# Substitutions in a nanobody against a Streptomyces carrier domain

A surface that mixes charged, polar and hydrophobic groups poses a chemical problem: a binder must cover the nonpolar patches while replacing the water it strips from their polar neighbors. The site considered here, on a carrier domain-containing protein from Streptomyces, is such a surface and is largely helical. The binder is a nanobody of 123 residues. All structures and binding effects below come from computation rather than measurement.

Target sequence: MADNSVPQTFEELRAAVAGRVGLSPAEIGKEDSLFEVGLDSVTAQSLIGSWRRAGLDRPTHEFLDSPTLGGWWRLLAKG

Starting nanobody: QVQLQESGGGLVQAGGSLRLSCTTSGLISRILLMSWFRQAPGEEREFVGAIDLVTGLLDYADSVKGRFTISRDNAKNTFYLQMNSLKTEDTAVYYCAALVEVRTRRYRLEYYWGQGTQVTVSS

Co-folded model of the target and the binder:
């Protein structure tokens, strides 16, 4: 149910996070703090965990250290 | 808050093994991630590995993968870093660090750090 594939675009990432916090994607800016828009730490770790089970090869702490859509997209995009 | 104390450092020959301990106390139920970092003289602090306490997932830096293992003993509130096949390049001060949820004025995550333990690997 929360077991989603790794987002392949920024908009897929935005939609995945928006769904977890009950907002529309347009309500979350690229550099907004995800924790301040309502994404709690347990939900964040579970979402990252689901991506890792689906094949993501990035350590969890990198996401938690940069908790914005921009930061997470840089980690999810190769490069 | 959360208090961390590392122990187990020392001098070891290359190829040898050493186990570090990180004992936690205080508001430990708020720890989300337990990590090990290291810092050699004149270098920036380097990630070594972590255990995600929500998911159980483990992460290791490429430089230590296959040689180092993180584990925990919940009864003792202690996390371990087992270091095998040590190289002179592993010489550093090792720190454990707890990532903790803080809800004072705004929701944020903060790292709490131990004081470090020296590991010296001689050739």

Residues are numbered sequentially along each chain, not by an antibody convention. Initially, the nanobody's CDR1 meets target S41, Q45 and H61; CDR2 lies along V42, Q45, R52, P59 and T60; and CDR3 reaches F35, E36, D40, S41, L64 and D65. Every substitution is in the nanobody, and each mutant is compared with the working design, the best found up to that point.

## T55→V

For this binder, T55→V is predicted to hinder binding. In CDR2, threonine grazes target Q45, S46 and G49, while valine, with a methyl in place of the hydroxyl, brushes only Q45 and S46. Nanobody E101 also loses its hydrogen bond to target S41, a more distant change that may account for the cost.

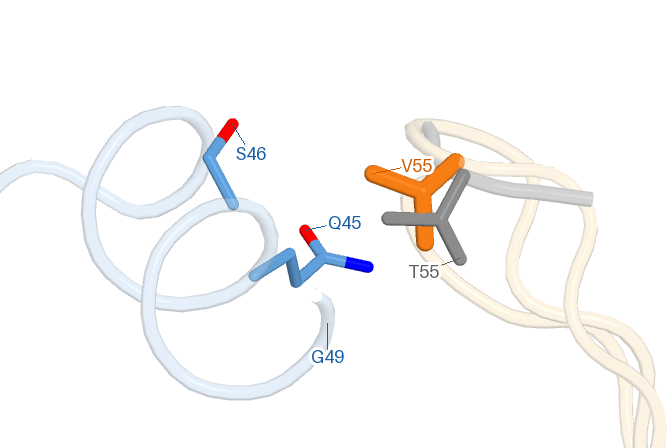
T55→V beside target Q45, S46 and G49, with the old side chain gray, the new one orange and target residues blue, as in all the close-ups. These views use one predicted model apiece and draw its polar contacts as dashes; only those that persist from model to model count as bonds in the text.

## Y111→H

Y111→H seems to diminish affinity in the model. This CDR3 tyrosine rests against target D65 and hydrogen-bonds to it, whereas histidine keeps no stable contact. The shorter side chain probably cannot reach the carboxylate, so the substitution is dropped.

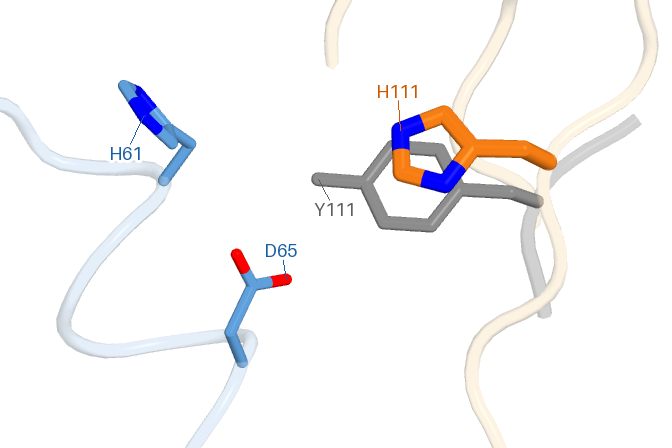
Y111→H with target H61 and D65.

## T55→V + Y107→H

Against the target, the T55→V + Y107→H mutant is predicted to perform worse than the working design. In CDR3, Y107 lies against target F35 and D40 and hydrogen-bonds to S41, including its backbone; histidine here only skims F35 and E36. V55 remains peripheral. The lost bonds could matter, but T55→V is unfavorable alone, so histidine's share is uncertain.

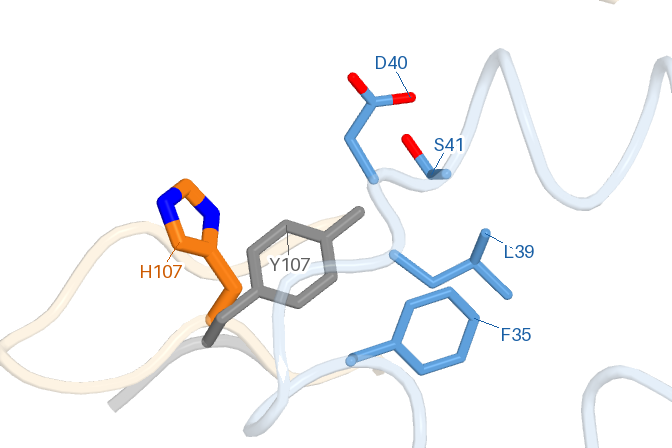
Y107→H with target F35, L39, D40 and S41.

## L32→I + T55→V

The pair L32→I + T55→V is expected to help binding. In CDR1, isoleucine retains leucine's contact with target S41 and its backbone hydrogen bond to Q45, and now packs against Q45 too. V55 still makes only glancing contact. Since T55→V alone fares worse, the gain plausibly comes from isoleucine, whose branch near the backbone may fit Q45 more closely. Both substitutions enter the working design.

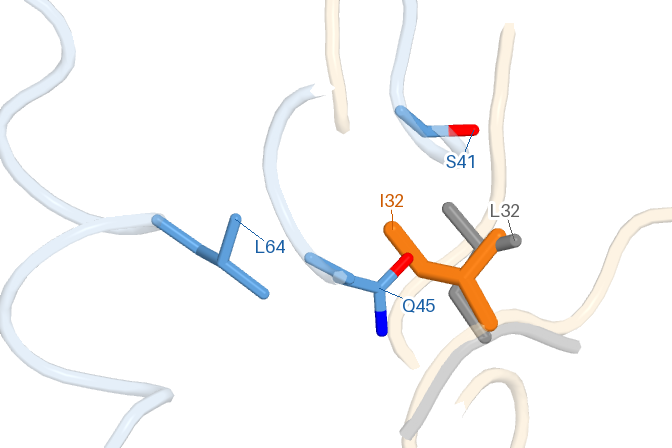
L32→I with target S41, Q45 and L64.

## I28→T + I32→V

I28→T + I32→V appears to enhance predicted affinity. At CDR1 position 28, neither residue has a lasting contact with the target. Valine at 32, also β-branched but one carbon smaller, preserves the packing against target S41 and Q45 and the backbone bond to Q45. The contacts do not explain the gain, and neither change can be credited separately. Both are carried forward.

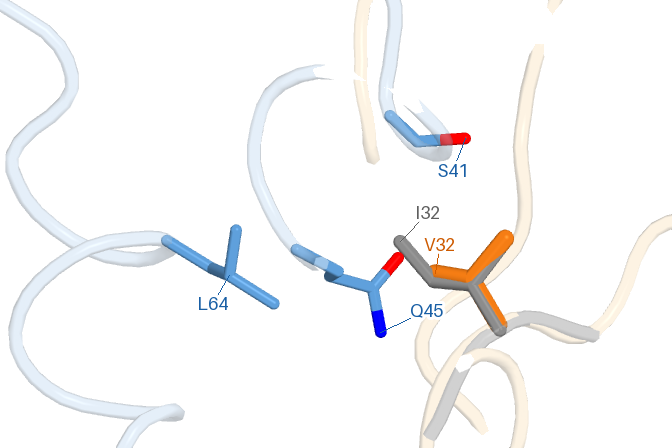
I32→V with target S41, Q45 and L64.

## L99→Y + Y107→V

The L99→Y + Y107→V mutant falls below the working design in the prediction. In CDR3, Y99 keeps leucine's contact with target L64 and adds a hydrogen bond to D65, but nanobody Y111 loses its hold on D65, suggesting an exchange of partners. V107 retains target F35 while giving up D40 and the bonds to S41. New packing between nanobody L33 and target T60 apparently does not compensate.

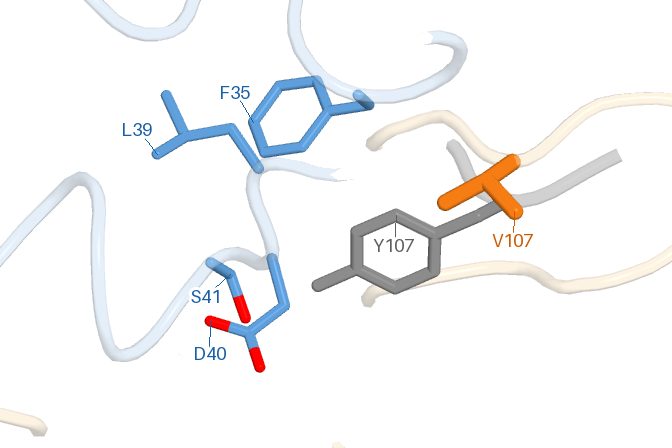
Y107→V with target F35, L39, D40 and S41.

## L53→H + Y111→F

Together, L53→H + Y111→F severely hinder predicted binding. L53, in CDR2, only brushes target Q45, while phenylalanine at 111 lacks the hydroxyl that tyrosine offers target D65. Losing that donor is a plausible cost, but the mutant cannot be placed reliably on the target, and H53 may also contribute.

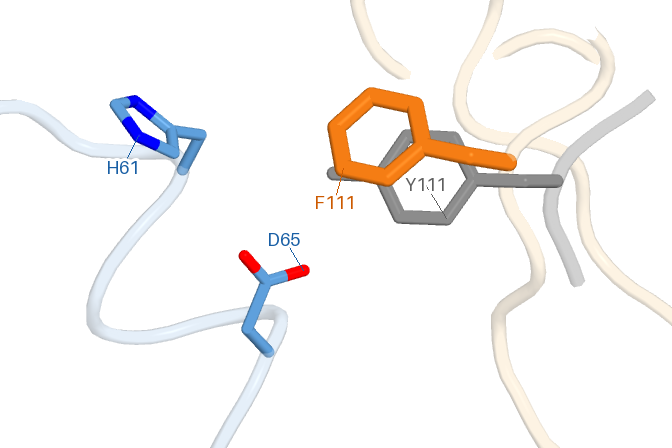
Y111→F with target H61 and D65.

## V54→I + D59→K

V54→I + D59→K seems to diminish modelled affinity sharply. In CDR2, V54 fits against target V42 and Q45, while D59 forms a salt bridge with target R52, rests on P59 and hydrogen-bonds to the T60 backbone. Lysine would bring a positive charge toward the arginine, making repulsion a likely explanation. No dependable bound arrangement emerges, however, and the bulkier I54 is not tested separately.

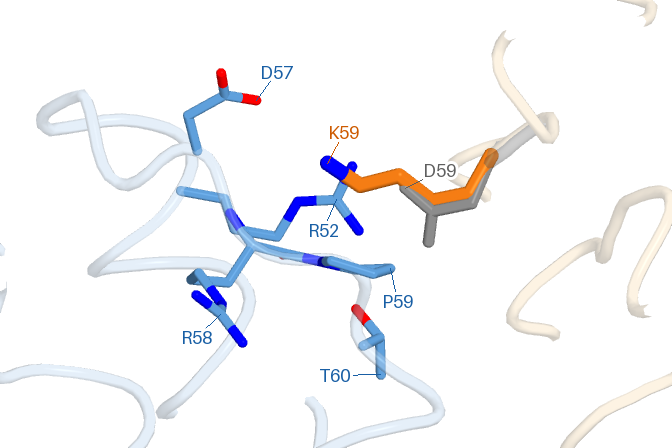
D59→K with target R52, D57, R58, P59 and T60, the mutant laid onto the earlier design's pose.

## V55→P

The V55→P mutant is computed to perform far worse than the working design. Proline gives up valine's light touch on target Q45 and S46. Nanobody D52 also loses Q45, and nanobody V54 loses target V42, though it gains a backbone bond to Q45. Proline restricts the backbone and has no amide hydrogen, so it probably reshapes CDR2 at its neighbors' expense.

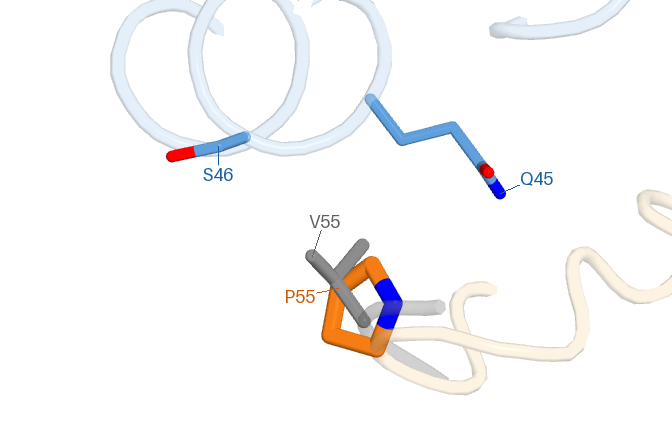
V55→P with target Q45 and S46.

## V55→A + Y107→K

For this binder, V55→A + Y107→K is predicted to hinder binding greatly. Alanine grazes target Q45 but no longer S46. Lysine still lies along target F35 and D40, but bonds to the L39 backbone instead of S41 and forms no salt bridge with D40. A flexible chain may be a poor replacement for a ring here, although alanine could share the cost.

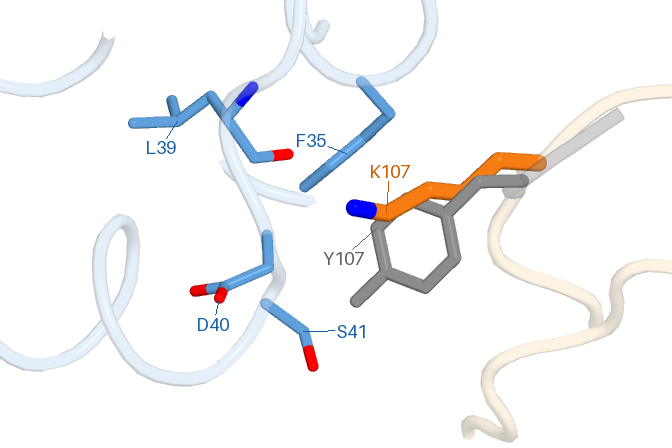
Y107→K with target F35, L39, D40 and S41.

## D52→S

D52→S appears to lower affinity steeply in the model. Serine preserves this CDR2 position's hydrogen bond to target Q45, but not aspartate's packing. Nanobody V32 loses both its backbone bond and its packing with Q45, while V55 comes to rest against it. Aspartate may therefore hold the glutamine where CDR1 can also engage it, something a hydrogen bond alone does not ensure.

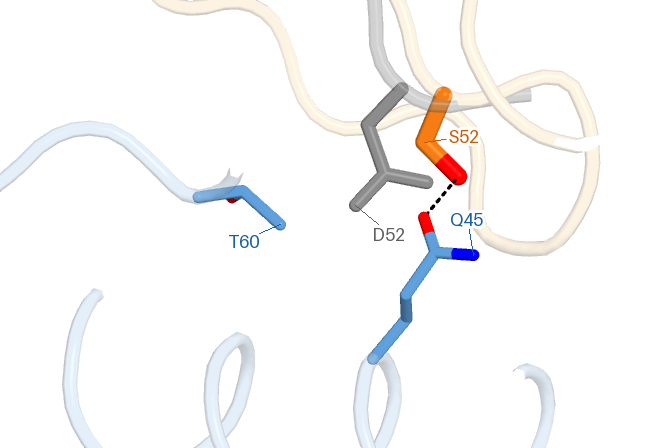
D52→S with target Q45 and T60.

## Y107→H

Against the target, the Y107→H mutant is predicted to outperform the working design. Histidine keeps the ring contacts with target F35 and D40 and trades tyrosine's bonds to S41 for one to the F35 backbone. Nanobody E101 now packs against S41 and bonds to its backbone, perhaps because the smaller ring leaves room. The substitution is retained. Its earlier appearance, in a mutant lacking T28 and V32, gave different contacts, which suggests that its value depends on context.

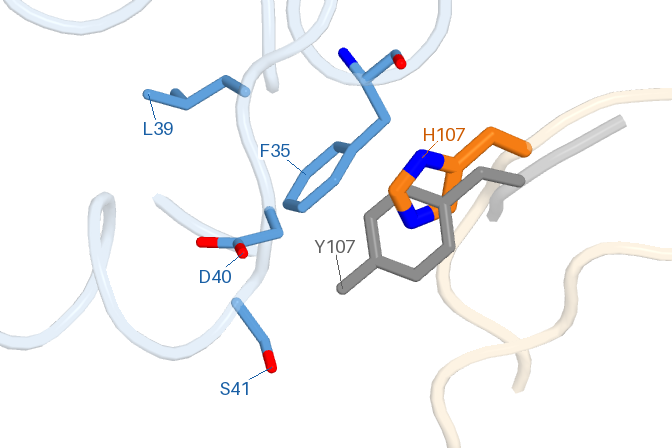
Y107→H with target F35, L39, D40 and S41.

## D52→G + L109→I

The combination D52→G + L109→I is expected to hinder binding substantially. Glycine loses the hydrogen bond to target Q45 and scarcely meets it, and nanobody V32 again loses its packing there. In CDR3, L109 spans target F35 and L64, whereas isoleucine reaches only F35. Either loss could outweigh the new contacts of nanobody L33 with target T60 and nanobody V55 with Q45.

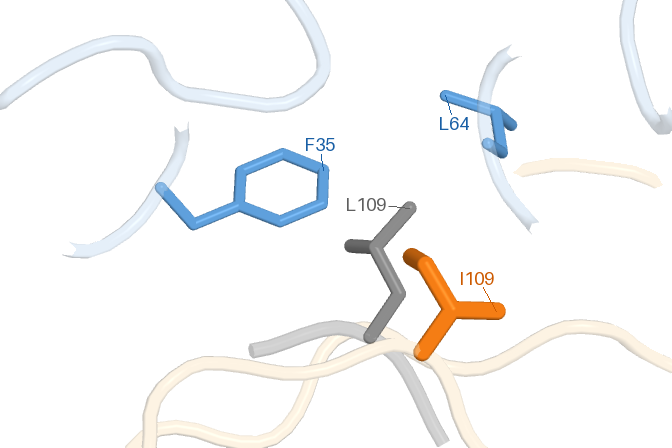
L109→I with target F35 and L64.

## R106→F + L109→W

R106→F + L109→W seems to cut predicted affinity heavily. In CDR3, R106 lies against target E36 and forms a salt bridge with it; phenylalanine makes no persistent contact. Tryptophan meets target S41, L64 and P67 but leaves F35, and nanobody H107 loses its bond to the F35 backbone. The missing charge and the oversized ring are both plausible causes.

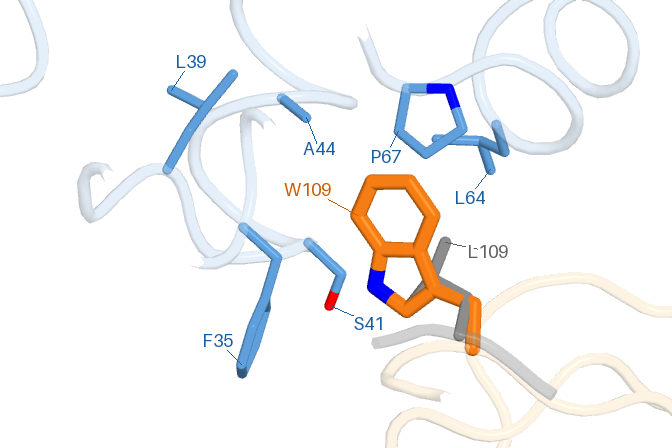
L109→W with target F35, L39, S41, A44, L64 and P67.

## L33→I + R106→F

The L33→I + R106→F mutant performs far below the working design in the calculation. In CDR1, isoleucine contacts target L64 in place of leucine's partner, H61. F106 does rest against target E36 here, but cannot pair with its charge. Nanobody H107 again loses its bond to the F35 backbone, hinting that arginine helps position this loop, though the two substitutions remain confounded.

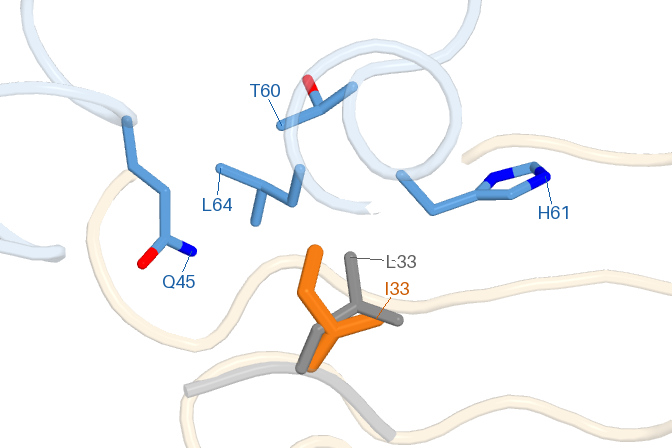
L33→I with target Q45, T60, H61 and L64.

## L109→Y

For this binder, L109→Y strongly hinders predicted binding. Leucine bridges the hydrophobic target residues F35 and L64, whereas the tyrosine mutant yields no trustworthy complex. A rigid ring with a polar tip may not fit that space. Considered with the isoleucine and tryptophan mutants, this suggests that shape matters as well as hydrophobicity.

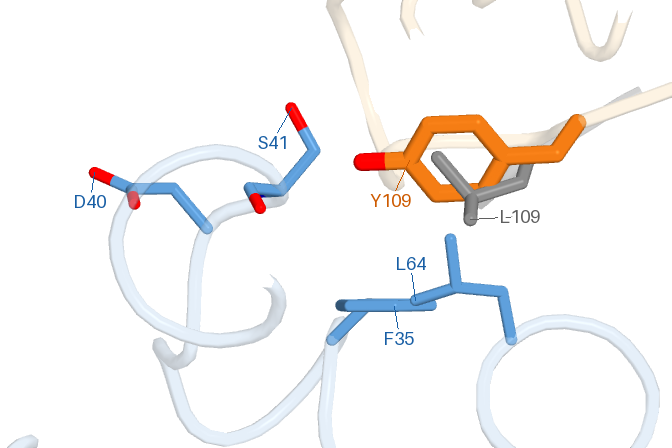
L109→Y with target F35, D40, S41 and L64.

## R103→K + Y111→K

R103→K + Y111→K seems to leave modelled affinity essentially intact. In CDR3, K103 loses arginine's marginal contact with target D40. K111 replaces tyrosine's hydrogen bond and packing with a salt bridge to target D65, suggesting that another long donor can serve this carboxylate. Without a clear gain, the working design is unchanged.

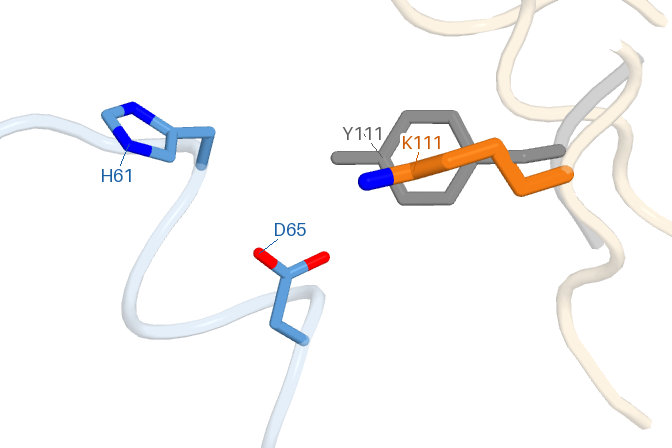
Y111→K with target H61 and D65.

## R106→Y + Y111→H

Against the target, the R106→Y + Y111→H mutant is predicted to perform much worse than the working design. Tyrosine rests on target E36 without the salt bridge, histidine only grazes D65, and nanobody H107 loses its bond to the F35 backbone. Weakened pairing with both acidic residues probably contributes, although their shares cannot be separated.

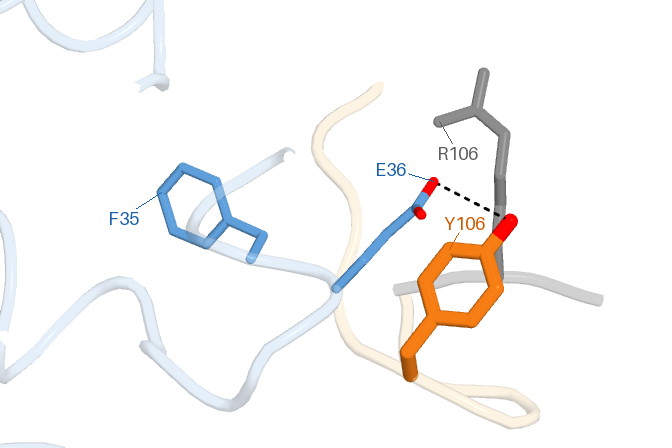
R106→Y with target F35 and E36, the old binder laid onto the new pose.

## The final design and the target's preferences

The best design carries I28→T + L32→V + T55→V + Y107→H. It is predicted to bind far better than the starting nanobody, and its interface is modelled with confidence.

Final nanobody: QVQLQESGGGLVQAGGSLRLSCTTSGLTSRIVLMSWFRQAPGEEREFVGAIDLVVGLLDYADSVKGRFTISRDNAKNTFYLQMNSLKTEDTAVYYCAALVEVRTRRHRLEYYWGQGTQVTVSS

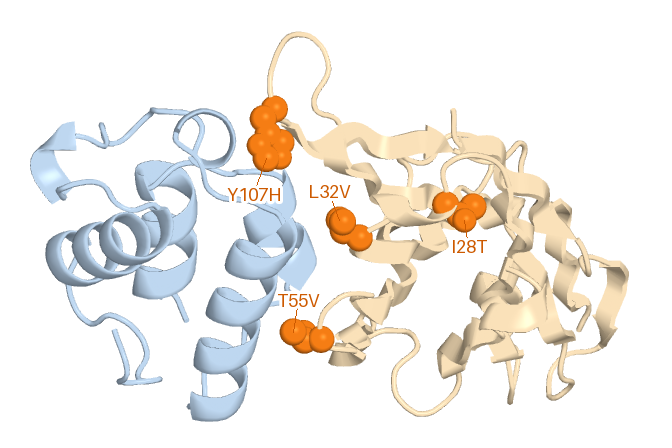
The whole final complex, with the target pale blue, the nanobody pale orange and the side chains that differ from the start shown as orange spheres.

Around target Q45, the predictions favor a small β-branched residue at nanobody position 32 and aspartate at 52, with V54 covering target V42. Nanobody D59 supplies a negative charge opposite target R52, supported by L57 and the L58 backbone, while nanobody L33 and F47 rest on target H61.

In CDR3, they favor leucine at 109 to span target F35 and L64, with L99 also against L64. Histidine suits 107 in the final context, engaging target F35 and D40 while nanobody E101 holds S41. The target's acids appear to want long donors: arginine at 106 for E36, and tyrosine or possibly lysine at 111 for D65.

The clearest things to avoid, each predicted to be costly alone, are serine at 52, proline at 55, tyrosine at 109 and histidine at 111. Paired substitutions also argue, less directly, against glycine at 52, a positive charge at 59, aromatic residues at 106, valine or lysine at 107, isoleucine or tryptophan at 109, and phenylalanine at 111.